Nanobody mutations against an ATP synthase delta/epsilon domain protein

Target, an ATP synthase F1 complex delta/epsilon subunit N-terminal domain-containing protein from unclassified Candidatus Bipolaricaulota (possibly one domain of it): MDVRLIAADREVFSGEAKALYARGVEGWFGILPGHAPAAFALEDAPLRVVTDSGERTFQVKAGVVHVRRDGVVILADEVSQGA

Starting binder, a 124-residue nanobody (VHH): QVQLVESGGGLVQAGDSLRVSCAGSGFTFSRYVVGWFRQAPGKEREFVASIFGISYTDYADSVRGRFTISRDNAESMMYLQMNSLKPEDTAVYYCAAVSPSAASFETPEEYAYWGQGTQVTVSS

Backbone model:
Amino acid sequence: MDVRLIAADREVFSGEAKALYARGVEGWFGILPGHAPAAFALEDAPLRVVTDSGERTFQVKAGVVHVRRDGVVILADEVSQGA
Amino acid sequence: QVQLVESGGGLVQAGDSLRVSCAGSGFTFSRYVVGWFRQAPGKEREFVASIFGISYTDYADSVRGRFTISRDNAESMMYLQMNSLKPEDTAVYYCAAVSPSAASFETPEEYAYWGQGTQVTVSS
């Protein structure tokens, strides 16, 4: 599935991913290919993007995940690389 | 106090170009999705374009390829470049802002803040 992670000032990540794991207001959740369209408000917590070449971790502030038919878009005020 | 103020409307002929602008104040402009809507006489307000950040844009099918939305977060400005204008583009153009957490950026009812509009008139 195509994933775009977009901060207010720049596009931080764009690429194909096998899975996305994040913390929403009701707890941790995962998005896999074929997930139905939805939107999830994120807690200030690590966002994990699993790709063929490994796992990327981002620290997201004030984020929202939008699952669309053409891919997944994460919009956030601020994004930094995970530790 | 949040304010959105449009400018740059006017009377042009079909085939002309026009750029309308929106100035935002009273909020952190860069944290919002900002968009353009338009309303012709006797019609409902319709989506034109939206932008988050510098690269996440969307357009109504009727304007795709002719209109370009952009923003300057340092100046708290948003722009709509309108090329190849048609009489059907005649409307009051509204600037609006919504949280990125909104369910849709194309739905006027989701938008929290609105400008007062600028008139664009395209004669044949």

The site lay mostly on the target's strands, where Ile6, Val64, Val73 and Leu75 offered hydrophobic surface alongside polar Arg4, Glu11, His66, Arg68, Asp77 and Glu78. A target loop added Ala8 and Asp9. The starting binder engaged through Arg31 in CDR1, Phe52, Ser55 and Tyr56 in CDR2, and Pro100 and Phe105 in CDR3.

All structures and effects on binding came from a prediction model, not from laboratory measurement. Numbering is sequential along each chain and follows no antibody scheme. Each mutant was built on and compared with the baseline, the best design up to that point.

Mutant 1. Gly53 to Ser changed a CDR2 residue that only grazed target Ala7 and Ala8. Relative to the baseline, the mutation weakened the predicted association, and it was dropped. Ser53 rested against target Ala8, while binder Ser55 traded its hydrogen bond to target Glu11 for a backbone one with Arg4, and binder Pro100 came off target Leu75. Making room for even a small side chain may have shifted the binder.

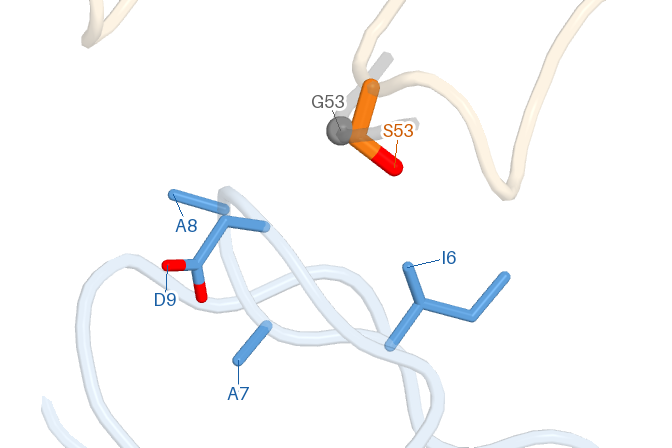
Gly53 to Ser, with the old residue in gray, the new one in orange and target Ile6, Ala7, Ala8 and Asp9 in blue. The close-ups each come from a single predicted structure, whose polar contacts are dashed; some don't hold up in repeat predictions, and the text doesn't count them.

Mutant 2. Ser55 to Pro and Tyr56 to Val in CDR2 came with Ser101 to Arg in CDR3. Ser55 had hydrogen-bonded to target Glu11, and Ser101 had brushed target Val64. Tyr56 had covered target Ile6, Val73 and Leu75 and hydrogen-bonded to Arg68. If tested, this mutant would be expected to come out far behind the baseline. No reliable complex emerged. Losing the tyrosine was a plausible cause, though inseparable here from the other mutations.

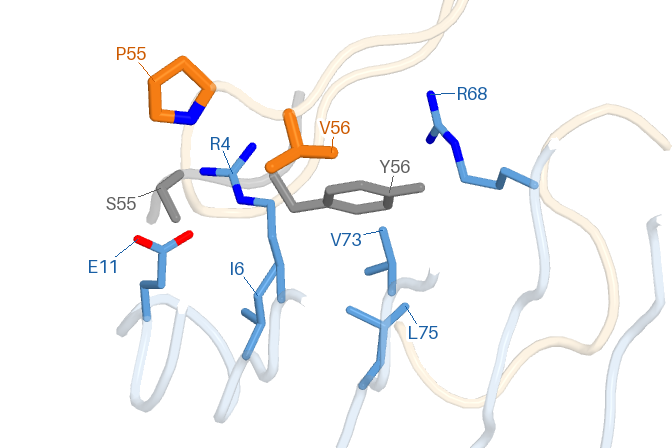
Tyr56 to Val and Ser55 to Pro, with target Ile6, Glu11, Arg68, Val73 and Leu75.

Mutant 3. Asp58 to Glu lengthened a CDR2 side chain that had no lasting contact with the target. The prediction was that the binder might well bind much as before, so the baseline stayed. Glu58 reached target Arg68 in a salt bridge, but binder Ser55 lost its hydrogen bond to target Glu11. The changes may have cancelled, or the new ion pair may have been worth little in water.

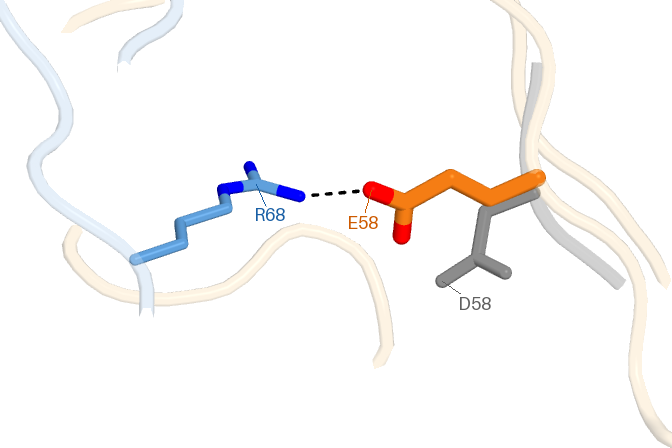
Asp58 to Glu, with target Arg68.

Mutant 4. Ser30 to Arg in CDR1 was combined with Asp58 to Thr in CDR2 and Thr107 to Ser in CDR3. Ser30 had skimmed target Ala8, and the others had made no consistent contact. In summary, predicted binding moved upward, and all three mutations entered the baseline. Arg30 lay against target Ala8, hydrogen-bonded to the Asp77 backbone and formed salt bridges with Asp77 and Glu78. Binder Thr58 and Ser107 remained unengaged. A long cation reaching the acidic patch was the likeliest explanation, although it was never tried alone.

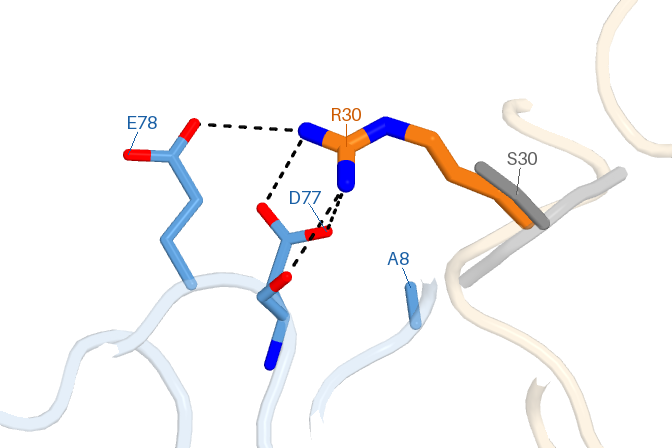
Ser30 to Arg, with target Ala8, Asp77 and Glu78.

Mutant 5. The mutations were Arg30 to Asn, Arg31 to His and Gly53 to Met. Both arginines had paired with target Asp77, and the glycine had sat beside target Ala7 and Ala8. The set was predicted to make the binder bind far worse and was not kept. Its placement was too uncertain to read contacts. Lost positive charge and crowding at binder position 53 could both have contributed.

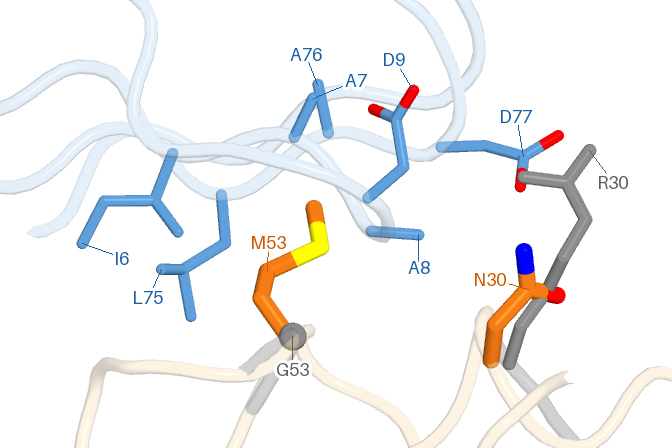
Gly53 to Met and Arg30 to Asn, overlaid on the baseline pose, with target Ala7, Ala8, Asp9 and Asp77.

Mutant 6. Val34 to Met in CDR1 accompanied Phe52 to Tyr and Ile54 to Thr in CDR2. Phe52 had leaned on target Ile6, Ala8 and Leu75, and Ile54 on target Asp9, while Val34 had no regular partner. These mutations likely made a tighter binder, by prediction, and all were carried forward. Tyr52 contacted target Ala8, Leu75 and Ala76 and hydrogen-bonded to the Ala76 backbone. On the binder, Thr54 touched the target only lightly, Met34 stayed unengaged, and Ser55 gained a backbone hydrogen bond with target Arg4. The tyrosine hydroxyl may have anchored the ring, but this mutant did not isolate it.

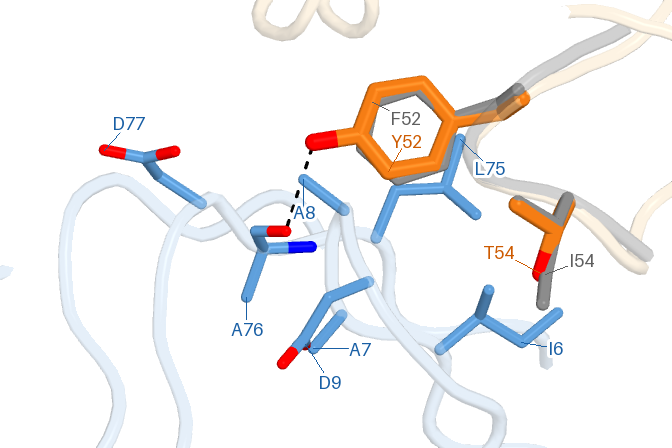
Phe52 to Tyr and Ile54 to Thr, with target Ile6, Ala8, Asp9, Leu75 and Ala76.

Mutant 7. Tyr56 to Met replaced the residue that covered target Ile6, Val73 and Leu75 and hydrogen-bonded to Arg68. Relative to the baseline, it greatly weakened the modelled association and was dropped. Met56 kept the hydrophobic partners but lacked the hydrogen bond, and binder Tyr52 shifted its packing from target Ala76 to Ile6. A flexible nonpolar chain apparently could not stand in for a rigid ring with a polar tip.

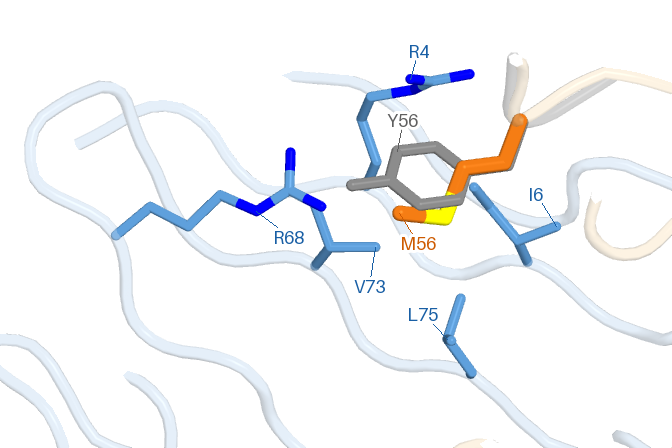
Tyr56 to Met, with target Arg4, Ile6, Arg68, Val73 and Leu75.

Mutant 8. Pro100 to Ile altered a CDR3 residue that touched target Leu75 and made a backbone hydrogen bond with His66. In a test, it would be expected to come out ahead of the baseline, which it therefore replaced. Ile100 preserved those interactions and also reached target Val64. The branched side chain probably covered the hydrophobic strand surface more fully.

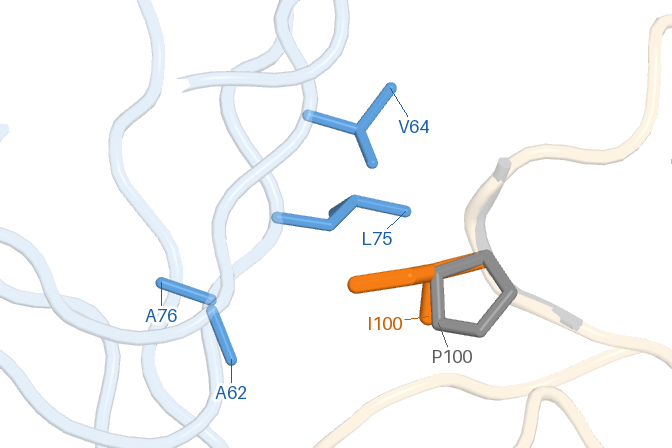
Pro100 to Ile, with target Ala62, Val64, Leu75 and Ala76.

Mutant 9. Tyr56 to Thr shortened the side chain spanning target Ile6, Val73, Leu75 and Arg68. The prediction suggested that the binder might well bind far less avidly, and Tyr56 stayed. No dependable arrangement was found. Threonine has a hydroxyl but was presumably too short to cover the hydrophobic patch and reach target Arg68.

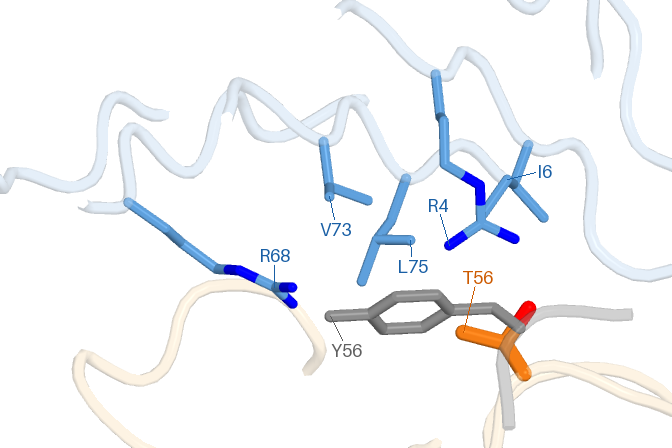
Tyr56 to Thr, with target Arg4, Ile6, Arg68, Val73 and Leu75.

Mutant 10. Tyr52 to Phe removed the hydroxyl from a residue that contacted target Ala8, Leu75 and Ala76 and hydrogen-bonded to the Ala76 backbone. The direction of computed binding was downward, so Tyr52 was retained. Phe52 kept the packing and extended it to target Ile6 and Ala7, but the hydrogen bond was gone. This single reversion suggested that the bond was worth more than broader nonpolar contact, supporting a role for Tyr52 in mutant 6.

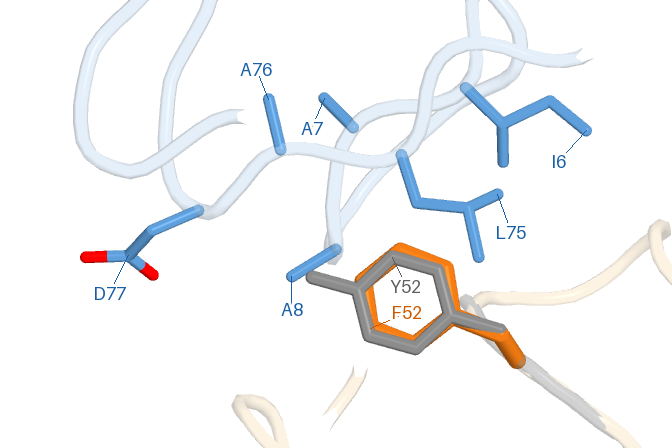
Tyr52 to Phe, with target Ile6, Ala7, Ala8, Leu75 and Ala76.

Mutant 11. Tyr52 to Thr, Thr54 to Ala and Tyr56 to Phe all fell in CDR2. The tyrosines had hydrogen-bonded to target Ala76 and Arg68 respectively, and Thr54 had grazed target Ala8 and Asp9. The mutant was annotated as a far worse predicted binder and set aside. It could not be placed with confidence. Losing a ring and the tyrosine hydrogen bonds probably hurt, but the cost of Phe56 alone remained unknown.

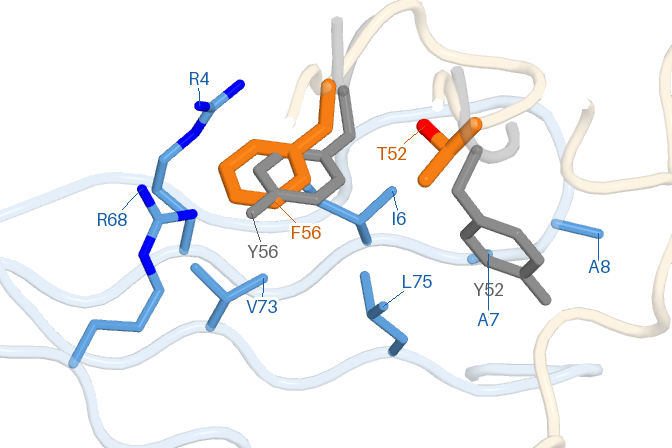
Tyr56 to Phe and Tyr52 to Thr, with target Ile6, Ala8, Arg68, Val73 and Leu75.

Mutant 12. Arg31 to Asn and Val33 to Tyr in CDR1 joined Tyr52 to Val. Arg31 had paired with target Asp77, Val33 had brushed target Leu75, and Tyr52 had engaged target Ala8, Leu75 and Ala76. The likely result was a far looser binder, as modelled, and the baseline stood. Without a trustworthy complex, lost charge, a lost ring and added bulk all remained possible causes.

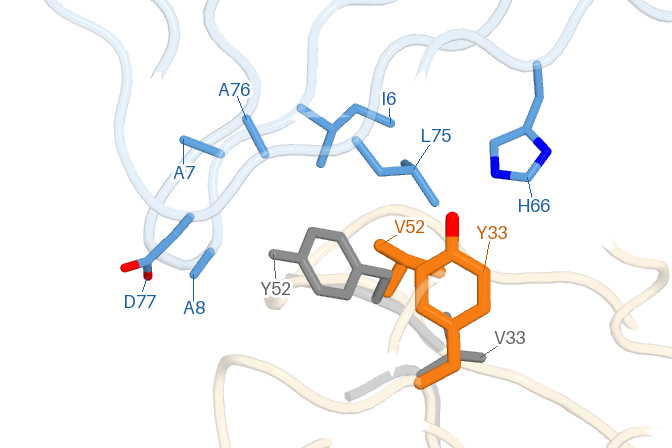
Tyr52 to Val and Val33 to Tyr, overlaid on the baseline pose, with target Ala8, His66, Leu75, Ala76 and Asp77.

Mutant 13. Ile100 to Trp enlarged the residue that sat on target Val64 and Leu75 and made a backbone hydrogen bond with His66. Relative to the baseline, it sharply weakened the predicted association and was dropped. Trp100 contacted target Ala62 and Val64 but gave up Leu75 and His66. Binder Arg30 left target Ala8, binder Ser55 lost target Glu11, and binder framework residue Asn73 lost a hydrogen bond to the target's Ala8 backbone. Such scattered losses suggested that the bulky indole displaced the binder.

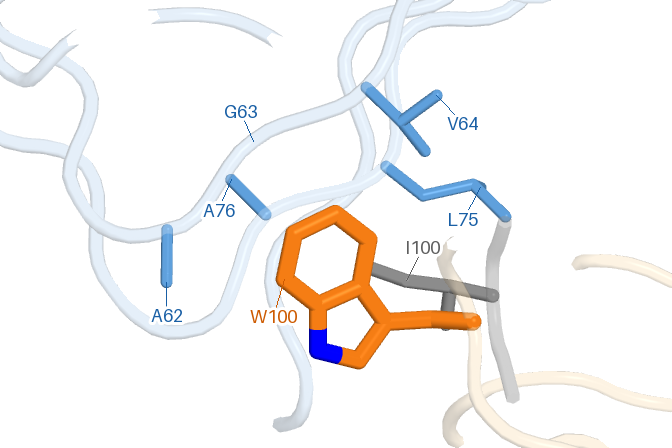
Ile100 to Trp, with target Ala62, Gly63, Val64, Leu75 and Ala76.

Mutant 14. Arg30 to Lys, Gly53 to Phe and Phe105 to Ile changed every CDR. In this baseline Arg30 touched target Ala8 and paired with Asp77, Gly53 bordered target Ala7 and Ala8, and Phe105 lay on target His66 and Leu75. If tested, the mutant would be expected to fall far behind the baseline. Its binding geometry was unresolved. A ring replacing glycine may have crowded the target loop, in keeping with mutant 1, though the other mutations could share the blame.

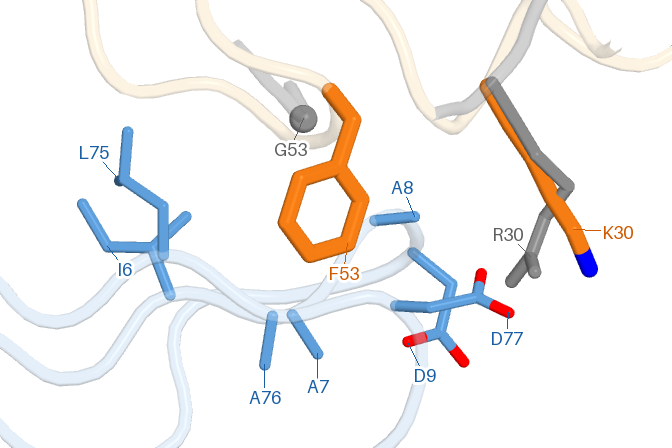
Gly53 to Phe and Arg30 to Lys, overlaid on the baseline pose, with target Ala7, Ala8, Asp9 and Asp77.

Mutant 15. Arg30 to Lys and Arg31 to Pro came with Ser101 to Phe. The arginines had formed salt bridges with target Asp77, and Ser101 had skimmed target Val64 and His66. By prediction, the binder might well bind far less avidly, and the set was not kept. Lys30 lay against target Ala8 and Asp9 without a salt bridge, and Pro31 scarcely reached target Asp77. Phe101 spread over target Ala41, Ala62, Gly63 and Val64. Binder Tyr52 moved its packing from target Ala76 to Ile6, and binder Asn73 lost its hydrogen bond. The new aromatic contact apparently did not make up for the lost charge pairing.

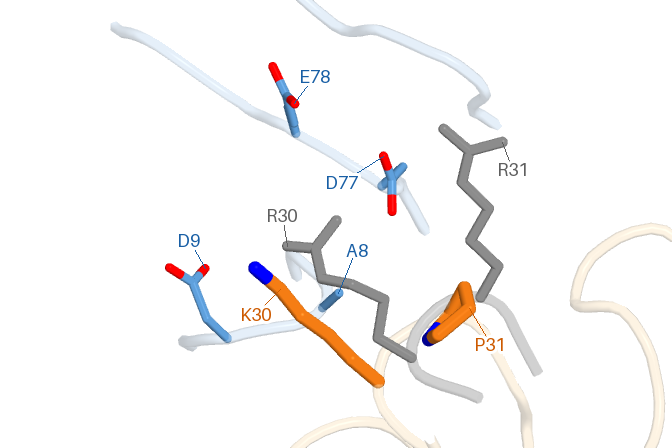
Arg30 to Lys and Arg31 to Pro, with target Ala8, Asp9, Asp77 and Glu78.

Mutant 16. The mutations were Arg31 to Leu, Gly53 to Thr and Phe105 to Leu. Arg31 had paired with target Asp77, Gly53 had grazed target Ala7 and Ala8, and Phe105 had covered target His66 and Leu75. In summary, predicted binding went steeply downward, and the baseline stood. No credible complex was available to explain this. A lost salt bridge, crowding at the glycine site and a lost ring were each plausible.

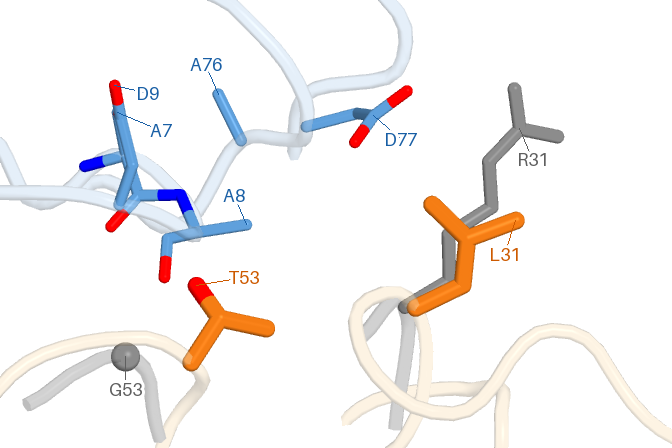
Arg31 to Leu and Gly53 to Thr, overlaid on the baseline pose, with target Ala7, Ala8, Asp9, Ala76 and Asp77.

The best design overall was mutant 8, carrying Ser30 to Arg, Val34 to Met, Phe52 to Tyr, Ile54 to Thr, Asp58 to Thr, Pro100 to Ile and Thr107 to Ser. It was predicted to bind far better than the starting nanobody, with a confidently modelled interface.

Final binder: QVQLVESGGGLVQAGDSLRVSCAGSGFTFRRYVMGWFRQAPGKEREFVASIYGTSYTTYADSVRGRFTISRDNAESMMYLQMNSLKPEDTAVYYCAAVSISAASFESPEEYAYWGQGTQVTVSS

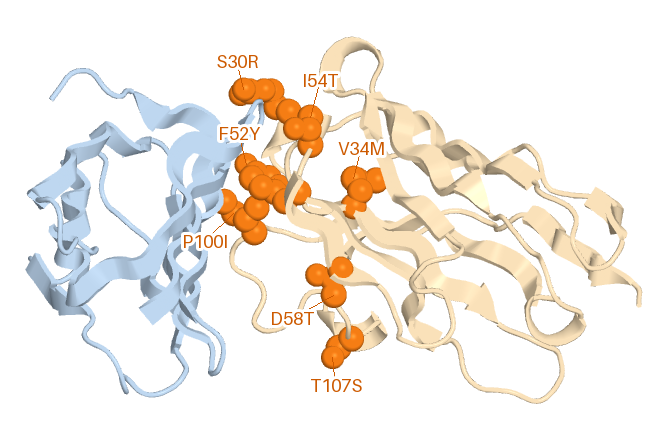
The whole final complex, with the target in pale blue, the binder in pale orange and side chains that differ from the start as orange spheres.

Taken together, the predictions favored a binder that covered the hydrophobic surface around target Leu75 and secured it with polar contacts. In CDR2 they favored Tyr52, bonded to the target's Ala76 backbone, and Tyr56, lying across target Ile6, Val73 and Leu75 and bonded to Arg68. In CDR3 they favored a medium-sized branched hydrophobe, Ile100, against target Val64 and Leu75. Single mutations supported each of these choices. Arginines at binder positions 30 and 31, facing target Asp77, also appeared favored, though only from combined mutations. Binder Ser55, Asn73 and Phe105 completed the interface, with their separate worth untested.

The predictions disfavored replacing either tyrosine, putting tryptophan at binder position 100, or giving Gly53 even a small side chain. Every mutant that removed a CDR1 arginine also fared much worse. Extra nonpolar contact brought no predicted benefit when it came at the expense of established hydrogen bonds or salt bridges.